# A nanobody against 8-oxo-dGTP diphosphatase, mutation by mutation

Our starting design is a nanobody of 121 residues, modelled against 8-oxo-dGTP diphosphatase from Bacteroidales. Every structure and effect on binding here is a computational prediction, plausible but unmeasured.

Target sequence: MIHYNVVAAVVCHNGKYLCMQKGKTKFEYTSYKWEFPGGKIEPGETPQQALARELMEEMEYPVEVGEELVTVNHEYPDFSITMTAFLCTPKAEADGFKRREHADSKWCSQEELKGLDWAAADVDVVRILL

Starting nanobody: EVQLVESGGGLVQAGGFLRLSCELRGSTSFPLSMAWFRQAPGKEREFVAGMDPLGRKTEFVKGRFTISRDNAKSTVYLQMSSLKPEDTAIYFCARSLIVIVNGERTTIYYWGRGTQVTVSS

In silico complex, binder last:
């Protein structure tokens, strides 16, 4: 089974968390699910470097990458991940991101996080925030 | 590289107060979950208070011990009041890392060296 090391950004601003909805993906179990944005760590990168790069590539969104919040090991039917989620803050305007690949976005309060249809691995990150 | 340095322990009379400090050296980012534990001679190390990176607190010695932090100084505090002889212990600062595997949560602690608190009657 293919395994990926991924990073995710829990961007916090004014007591709310930035949530991004995936578009259509290769697999039904991740298509249109909500996630904390991020991506794969590439060879030679620290996790923090990977996270900053992914947010710039996908969203043109500069963030300050803070401390690790949680590490999640998750097995999907076709692949597995180790996802390291970091607490982040916006470096510029909080709403200044672009949605290059995401279908939707929402700033959620702690209570509102419960109402989204999260990708399975991201559920565990949400639980840490509650 | 990242080092936890406790200070502020000592000998104090019952009913007194102390403030313990834990400086996180070698880090330029927001702290991870931080906690205070204590261990009396011959006893298990026990949780006292914790604070996550979002500032949410858990305090087991309610009304007497309060956790706080100063992000500019990369320092976490334990304010101890109304001290009792049973509070005598080595107090350890810890940073914690949460790992979830198949939905099961495990917390990994990275410990400081500890600071002795002795409360005389």
């Amino acid at each position: 089974m293919i395994h990926y090391n991924v990073v995710a950004a829990v961007v916090c601003h004014n007591g709310k968390y930035l949530c991004m909805q995936k578009g259509k993906t290769k697999f039904e179990y991740t298509s249109y699910k909500w996630e904390f944005p991020g991506g794969k760590i590439e060879p030679g990168e620290t996790p923090q470097q990977a996270l900053a790069r992914e947010l710039m590539e996908e969203m043109e969104y500069p963030v300050e990458v803070g401390e690790e919040l949680v590490t999640v090991n998750h097995e999907y039917p076709d692949f597995s991940i180790t996802m390291t989620a970091f607490l982040c803050t916006p470096k510029a305007e909080a709403d200044g991101f672009k949605r290059r690949e995401h279908a939707d976005s929402k700033w959620c309060s702690q209570e509102e996080l419960k109402g989204l249809d999260w990708a399975a691995a991201d559920v565990d990150v949400v639980r840490i925030l509650l | 590289e990242v080092q936890l340095v406790e200070s502020g322990g000592g000998l104090v009379q019952a009913g007194g107060f102390l403030r313990l400090s834990c400086e996180l050296r070698g880090s330029t980012s927001f702290p991870l979950s931080m906690a205070w534990f204590r261990q009396a001679p011959g006893k298990e190390r026990e949780f006292v208070a914790g604070m996550d990176p979002l500032g949410r607190k858990t305090e087991f010695v309610k009304g007497r011990f309060t956790i706080s932090r100063d992000n500019a100084k990369s320092t976490v505090y334990l304010q101890m009041s109304s001290l009792k002889p049973e509070d005598t212990a080595i107090y350890f600062c810890a940073r914690s890392l949460i790992v979830i595997v198949n939905g099961e949560r495990t917390t990994i602690y990275y410990w400081g060296r500890g600071t002795q608190v002795t409360v005389s009657s």

Numbering runs sequentially along each chain, with no antibody scheme. The binder's CDR3 lies along a target strand, where I98 and I100 make backbone hydrogen bonds with the target's T71 and N73. Both isoleucines touch the target's V70 and I128, and I100 also reaches D124. On either side, the binder's L97 meets E68 and its V101 meets N73.

In CDR2, P53 and L54 rest against the target's L69 and L87, while R56 hydrogen-bonds to the backbone of its I128 and L129. In CDR1, L32 lies against the target's E67 and E68.

We compare each candidate with the reference, the best design so far, beginning with this one.

## 1. L97K

The mutation L97K is expected to enhance affinity. The old CDR3 leucine leans on the target's acidic E68 with nothing to offer its charge. Lysine keeps that contact and adds a salt bridge, which probably explains the gain. K97 enters the reference.

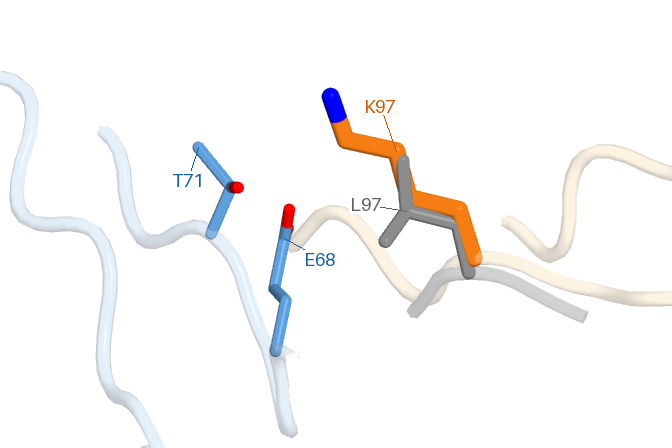
L97K beside the target's E68 and T71, with the old side chain gray, the new one orange and target residues blue. Here and below, any dashes link polar atoms that lie close in one sampled model; the discussion ignores those that don't recur across predictions.

## 2. R56I, K97H, I98H

With R56I, K97H and I98H, the candidate scores far below the reference and cannot be placed reliably on the target. Isoleucine lacks R56's side-chain hydrogen-bond donors, a mostly neutral histidine is a poor substitute in K97's salt bridge, and H98 brings a polar ring to the target's hydrophobic V70 and I128. Any of these could contribute, and none is kept.

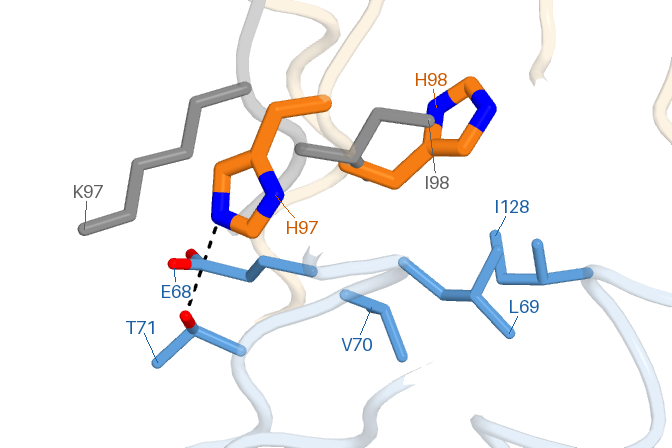
I98H and K97H with target residues E68, L69, V70, T71 and I128.

## 3. K97V, R105E

K97V together with R105E is predicted to bind more weakly. Valine gives up the salt bridge and only grazes the target's E68, while binder position 105 stays at the fringe of the target's I128. The lost bridge fits what candidate 1 suggests, although the charge reversal at 105 may also matter. The reference stands.

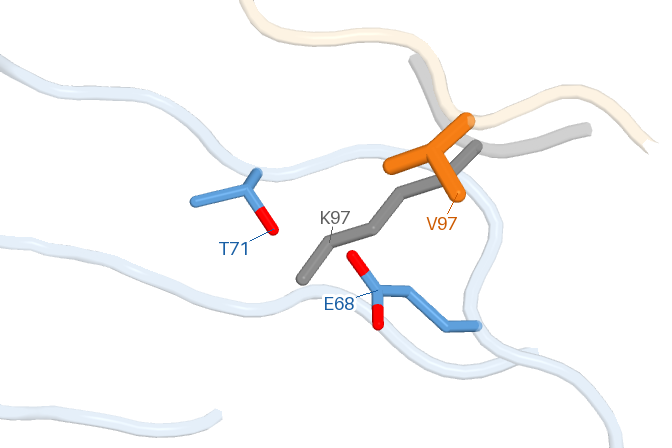
K97V near the target's E68 and T71.

## 4. R56Q

R56Q alone is expected to reduce affinity sharply. The arginine touches the target's L129 and hydrogen-bonds to the backbone of I128 and L129, at the end of a helix. Glutamine holds no lasting contact. Exposed carbonyls at a helix end suit a long, positive donor, and glutamine is presumably too short, or lacks the necessary charge. We keep R56.

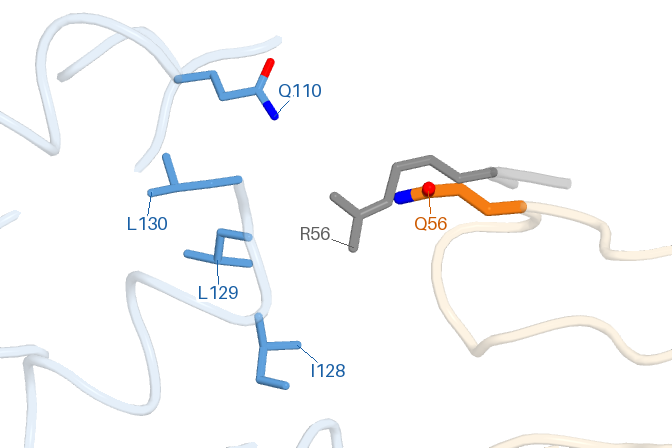
R56Q with target residues Q110, I128, L129 and L130.

## 5. T28L, L32G, I100E

Combining T28L, L32G and I100E gives a candidate predicted to bind far worse, with no dependable pose. The binder's T28 has no regular partner to lose, but G32 removes the side chain that meets the target's E67. E100 would put a negative charge among the target's V70, I128 and acidic D124. That looks unfavorable, though we cannot separate the effects as we discard all three.

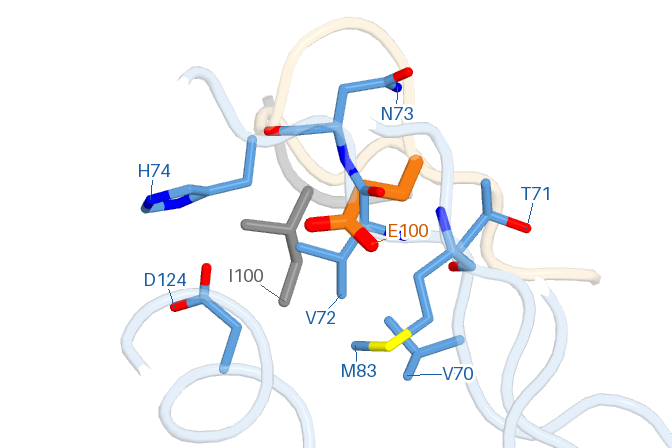
I100E, laid onto the earlier design's pose, with target residues including V70, T71, N73 and D124.

## 6. I100T

On its own, I100T scores far below the reference, and the model no longer settles on a binding arrangement. Threonine is branched like isoleucine, but smaller and polar. It could in principle make the same backbone bonds to the target's T71 and N73, so we infer that this pairing needs hydrophobic support against the target's V70 and I128. I100 stays.

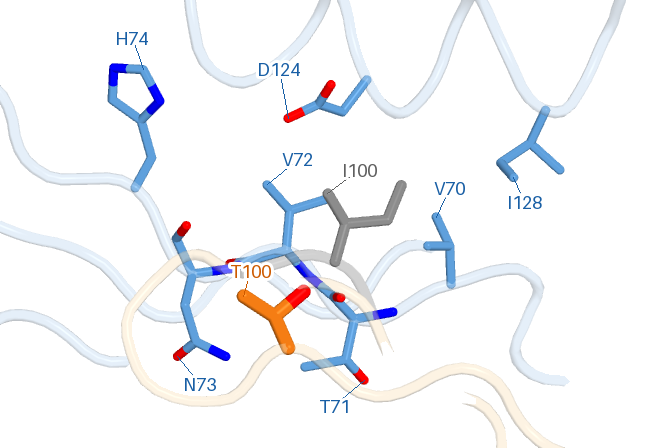
I100T, laid onto the earlier design's pose, with target residues including V70, T71, N73, D124 and I128.

## 7. P53V, V101N

The pair P53V and V101N is predicted to bind more tightly. In CDR2, position 53 shifts its contact from the target's L69 to L87, still against a hydrophobic partner. In CDR3, N101 hydrogen-bonds to the target's N73, which valine merely touches. The binder's neighboring N102 also gains a bond to the backbone of the target's E75.

Better polar pairing along the strand is a plausible cause, but either mutation could be responsible. Both are carried forward.

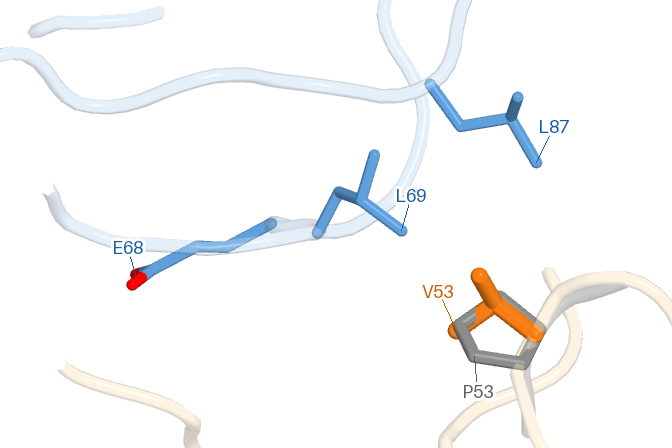
P53V beside target residues E68, L69 and L87.

## 8. L32F, L54R, I100L

L32F, L54R and I100L together are expected to reduce affinity. F32 still meets the target's E67, and L100 preserves the isoleucine's contacts and backbone bonds. The visible change is in CDR2: R54 leaves the target's L87 and bonds to the backbone of L129, while the binder's R56 loses its bonds to the target's I128 and L129. The two arginines may be competing for one helix end. We keep the reference.

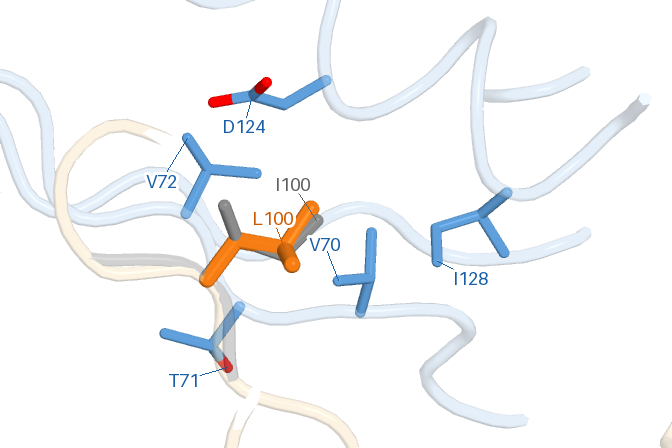
I100L among target residues V70, T71, V72, D124 and I128.

## 9. L32F, I98S, N101K

The candidate carrying L32F, I98S and N101K is predicted to bind worse. F32 again touches the target's E67. The small S98 retains the target's V70 and the backbone bond to T71, but no longer reaches I128, which the binder's R105 now contacts. K101 touches the target's N73 without a hydrogen bond, and the binder's N102 loses its bond to E75. Thinner hydrophobic cover and lost polar contacts may both count, and nothing is retained.

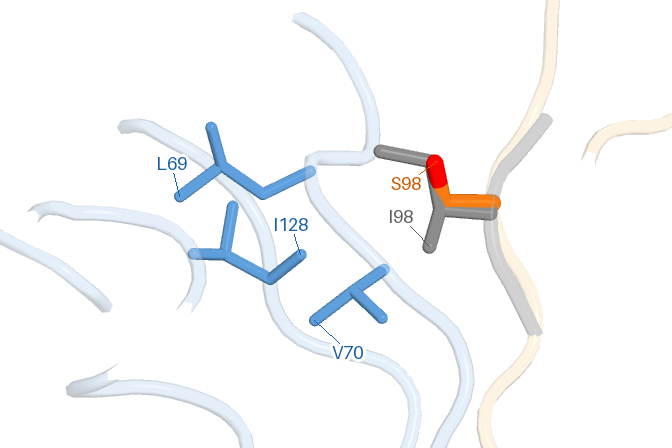
I98S with the target's L69, V70 and I128.

## 10. S29G

S29G leaves predicted affinity about unchanged. The CDR1 serine has no consistent target partner, and glycine only brushes the target's E67. There seems little to gain or lose by removing this side chain, and S29 remains.

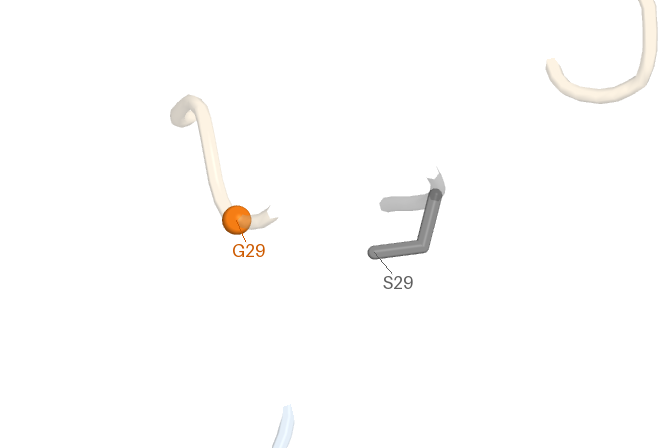
S29G, with the old binder laid onto the new pose and no target residue close enough to be drawn.

## 11. N102D

N102D scores about level with the reference. Aspartate keeps both the backbone pairing with the target's N73 and the hydrogen bond to the backbone of E75. It also brings a negative charge close to that glutamate, with no evident net penalty, perhaps because water screens it. We stay with N102.

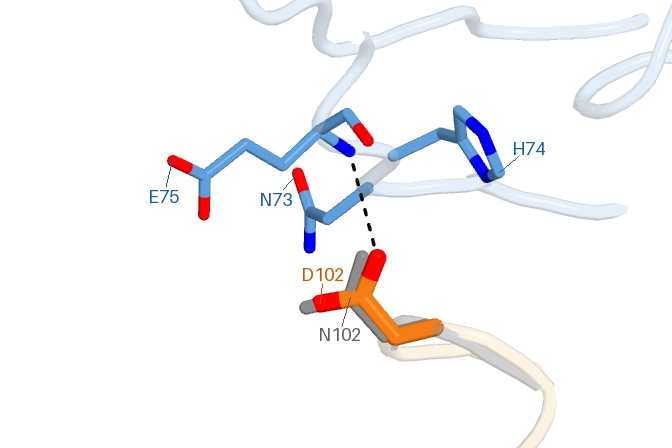
N102D beside target residues N73, H74 and E75.

## 12. L32Y, T106S

With L32Y and T106S, the nanobody is predicted to bind about as well as before. Tyrosine lies against the target's E67 just as leucine does, and neither residue at binder position 106 engages the target consistently. Position 32 apparently has room for a ring but draws no clear benefit from it. Neither mutation is adopted.

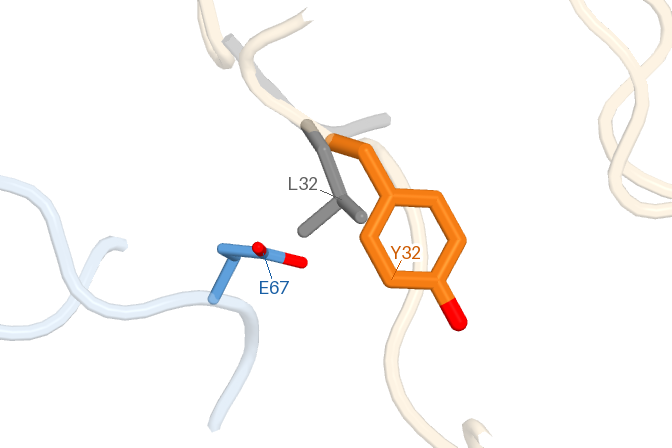
L32Y next to the target's E67.

## 13. L54G, I98F, V99P

L54G, I98F and V99P are expected to reduce affinity greatly, and the resulting pose is unreliable. Glycine removes the side chain that covers the target's L87, and phenylalanine may crowd the space by its V70 and I128. The binder's V99 only skims the target's T71 and N73, but it sits between two strand-pairing residues, where proline could distort the backbone. The cause is unresolved, and the reference holds.

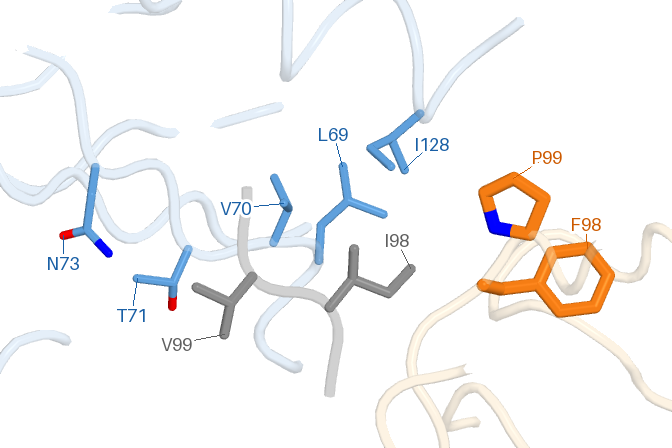
I98F and V99P, laid onto the earlier design's pose, with target residues L69, V70, T71, N73 and I128.

## 14. L54F, G103F, R105Y

The combination of L54F, G103F and R105Y is predicted to bind much more weakly. Yet F54 extends its reach from the target's L87 to Y17, L69 and L129, Y105 settles against I128, and F103 lightly touches D124 and R127.

Meanwhile, the binder's N102 loses its bonds to the target's N73 and E75. Replacing the flexible glycine beside it may reshape the CDR3 turn, though this mutation is not tested alone. The extra contact does not compensate, and we drop all three.

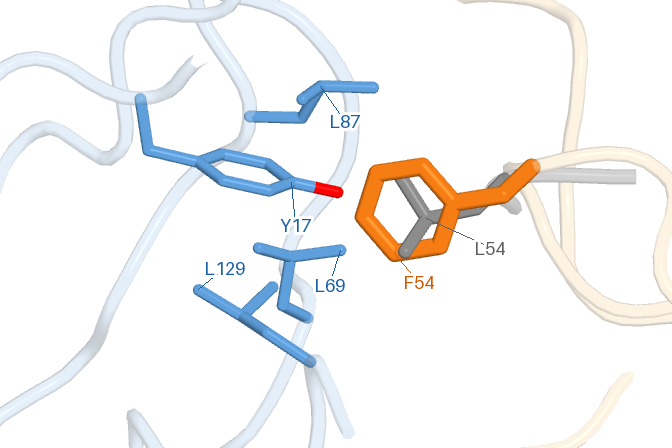
L54F among target residues Y17, L69, L87 and L129.

## 15. G103I, R105M

G103I with R105M scores far below the reference, leaving no trustworthy pose. The original residues make only glancing contact with the target's D124 and I128, so lost contacts hardly explain it. As in candidate 14, a bulky residue replaces G103, which suggests that the turn needs glycine. However, both candidates also replace R105. We retain both original residues.

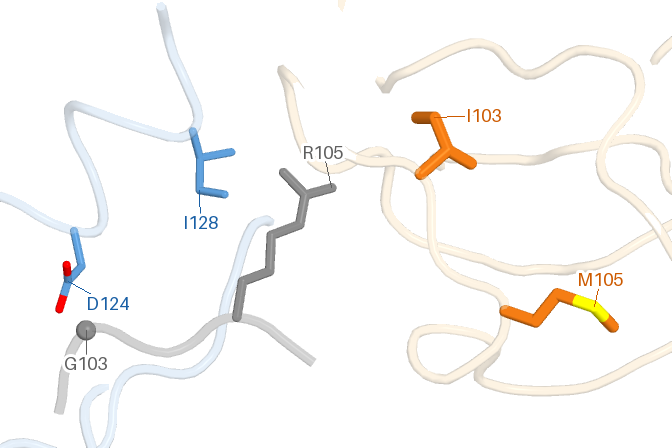
G103I and R105M, laid onto the earlier design's pose, near the target's D124 and I128.

## 16. F30S, S96P, V99I

Together, F30S, S96P and V99I are expected to enhance affinity. Where F30 has no stable contact, S30 makes a backbone-to-backbone hydrogen bond with the target's E67. CDR1 shifts its grip: S29 now meets the target's E67 and P31 meets L87, while L32 lets go of E67. The binder's K97 also gains a hydrogen bond to the target's T71.

Position 96 remains without a steady partner, and I99 is as peripheral as valine. The resettled CDR1 is an appealing explanation, but proline could also help by stiffening CDR3. All three join the reference.

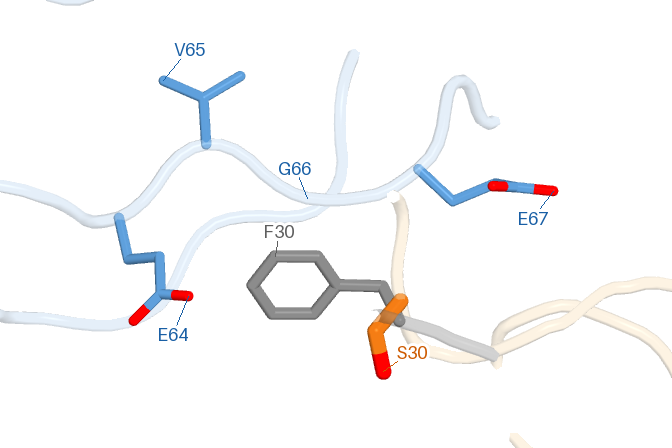
F30S beside target residues E64, V65, G66 and E67.

## 17. S29A, S30T, V53I

S29A, S30T and V53I make little difference to predicted binding. A29 still touches the target's E67, and T30 keeps the backbone bond to it. I53 meets the target's E67, L69 and L87, as V53 does in the current reference. These conservative changes appear to be tolerated, and the reference is unchanged.

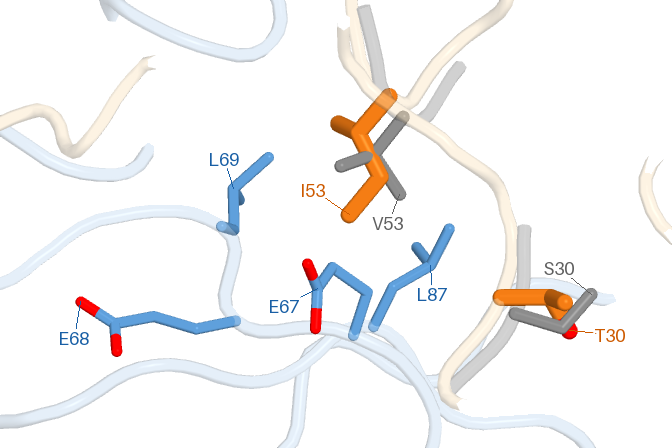
V53I and S30T with target residues E67, E68, L69 and L87.

## What this target wants from a binder

The best design is candidate 16, carrying F30S, P53V, S96P, L97K, V99I and V101N. It is predicted to bind far better than the starting nanobody, with a confidently modelled interface.

Final nanobody: EVQLVESGGGLVQAGGFLRLSCELRGSTSSPLSMAWFRQAPGKEREFVAGMDVLGRKTEFVKGRFTISRDNAKSTVYLQMSSLKPEDTAIYFCARPKIIINNGERTTIYYWGRGTQVTVSS

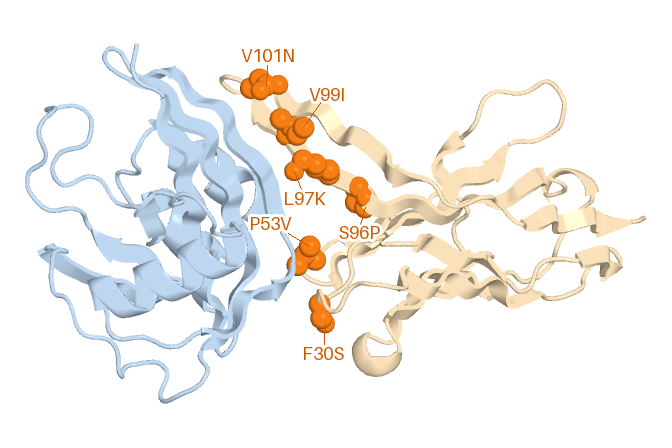
The whole final complex, with the target pale blue, the binder pale orange and side chains that differ from the start as orange spheres.

The predictions favor a CDR3 that pairs its backbone with the target's T71 and N73, supported by aliphatic side chains at binder positions 98 and 100. I100 has the clearest evidence, covering the target's V70 and I128 where threonine fares far worse. Further along, the binder's N101 and N102 supply hydrogen bonds to the target's N73 and E75, with aspartate tolerated at 102.

They also favor well-placed positive charges: the binder's K97 for the target's E68, and its R56 for the backbone of I128, L129 and L130. The binder's R95 forms a salt bridge with the target's E67 in the final model, though it is never varied. Moderate hydrophobic residues at binder positions 53 and 54 cover the target's patch around L69 and L87, while serine or threonine at 30 accommodates backbone pairing with E67.

The predictions argue against losing R56 or K97 and against polar residues at 100. More tentatively, since the evidence comes from combined mutations, they disfavor polar residues at 98, a second arginine at 54, proline at 99 and bulk at 103. Added contact appears to be a poor trade when it costs the hydrogen bonds along the target's strand or at its helix end.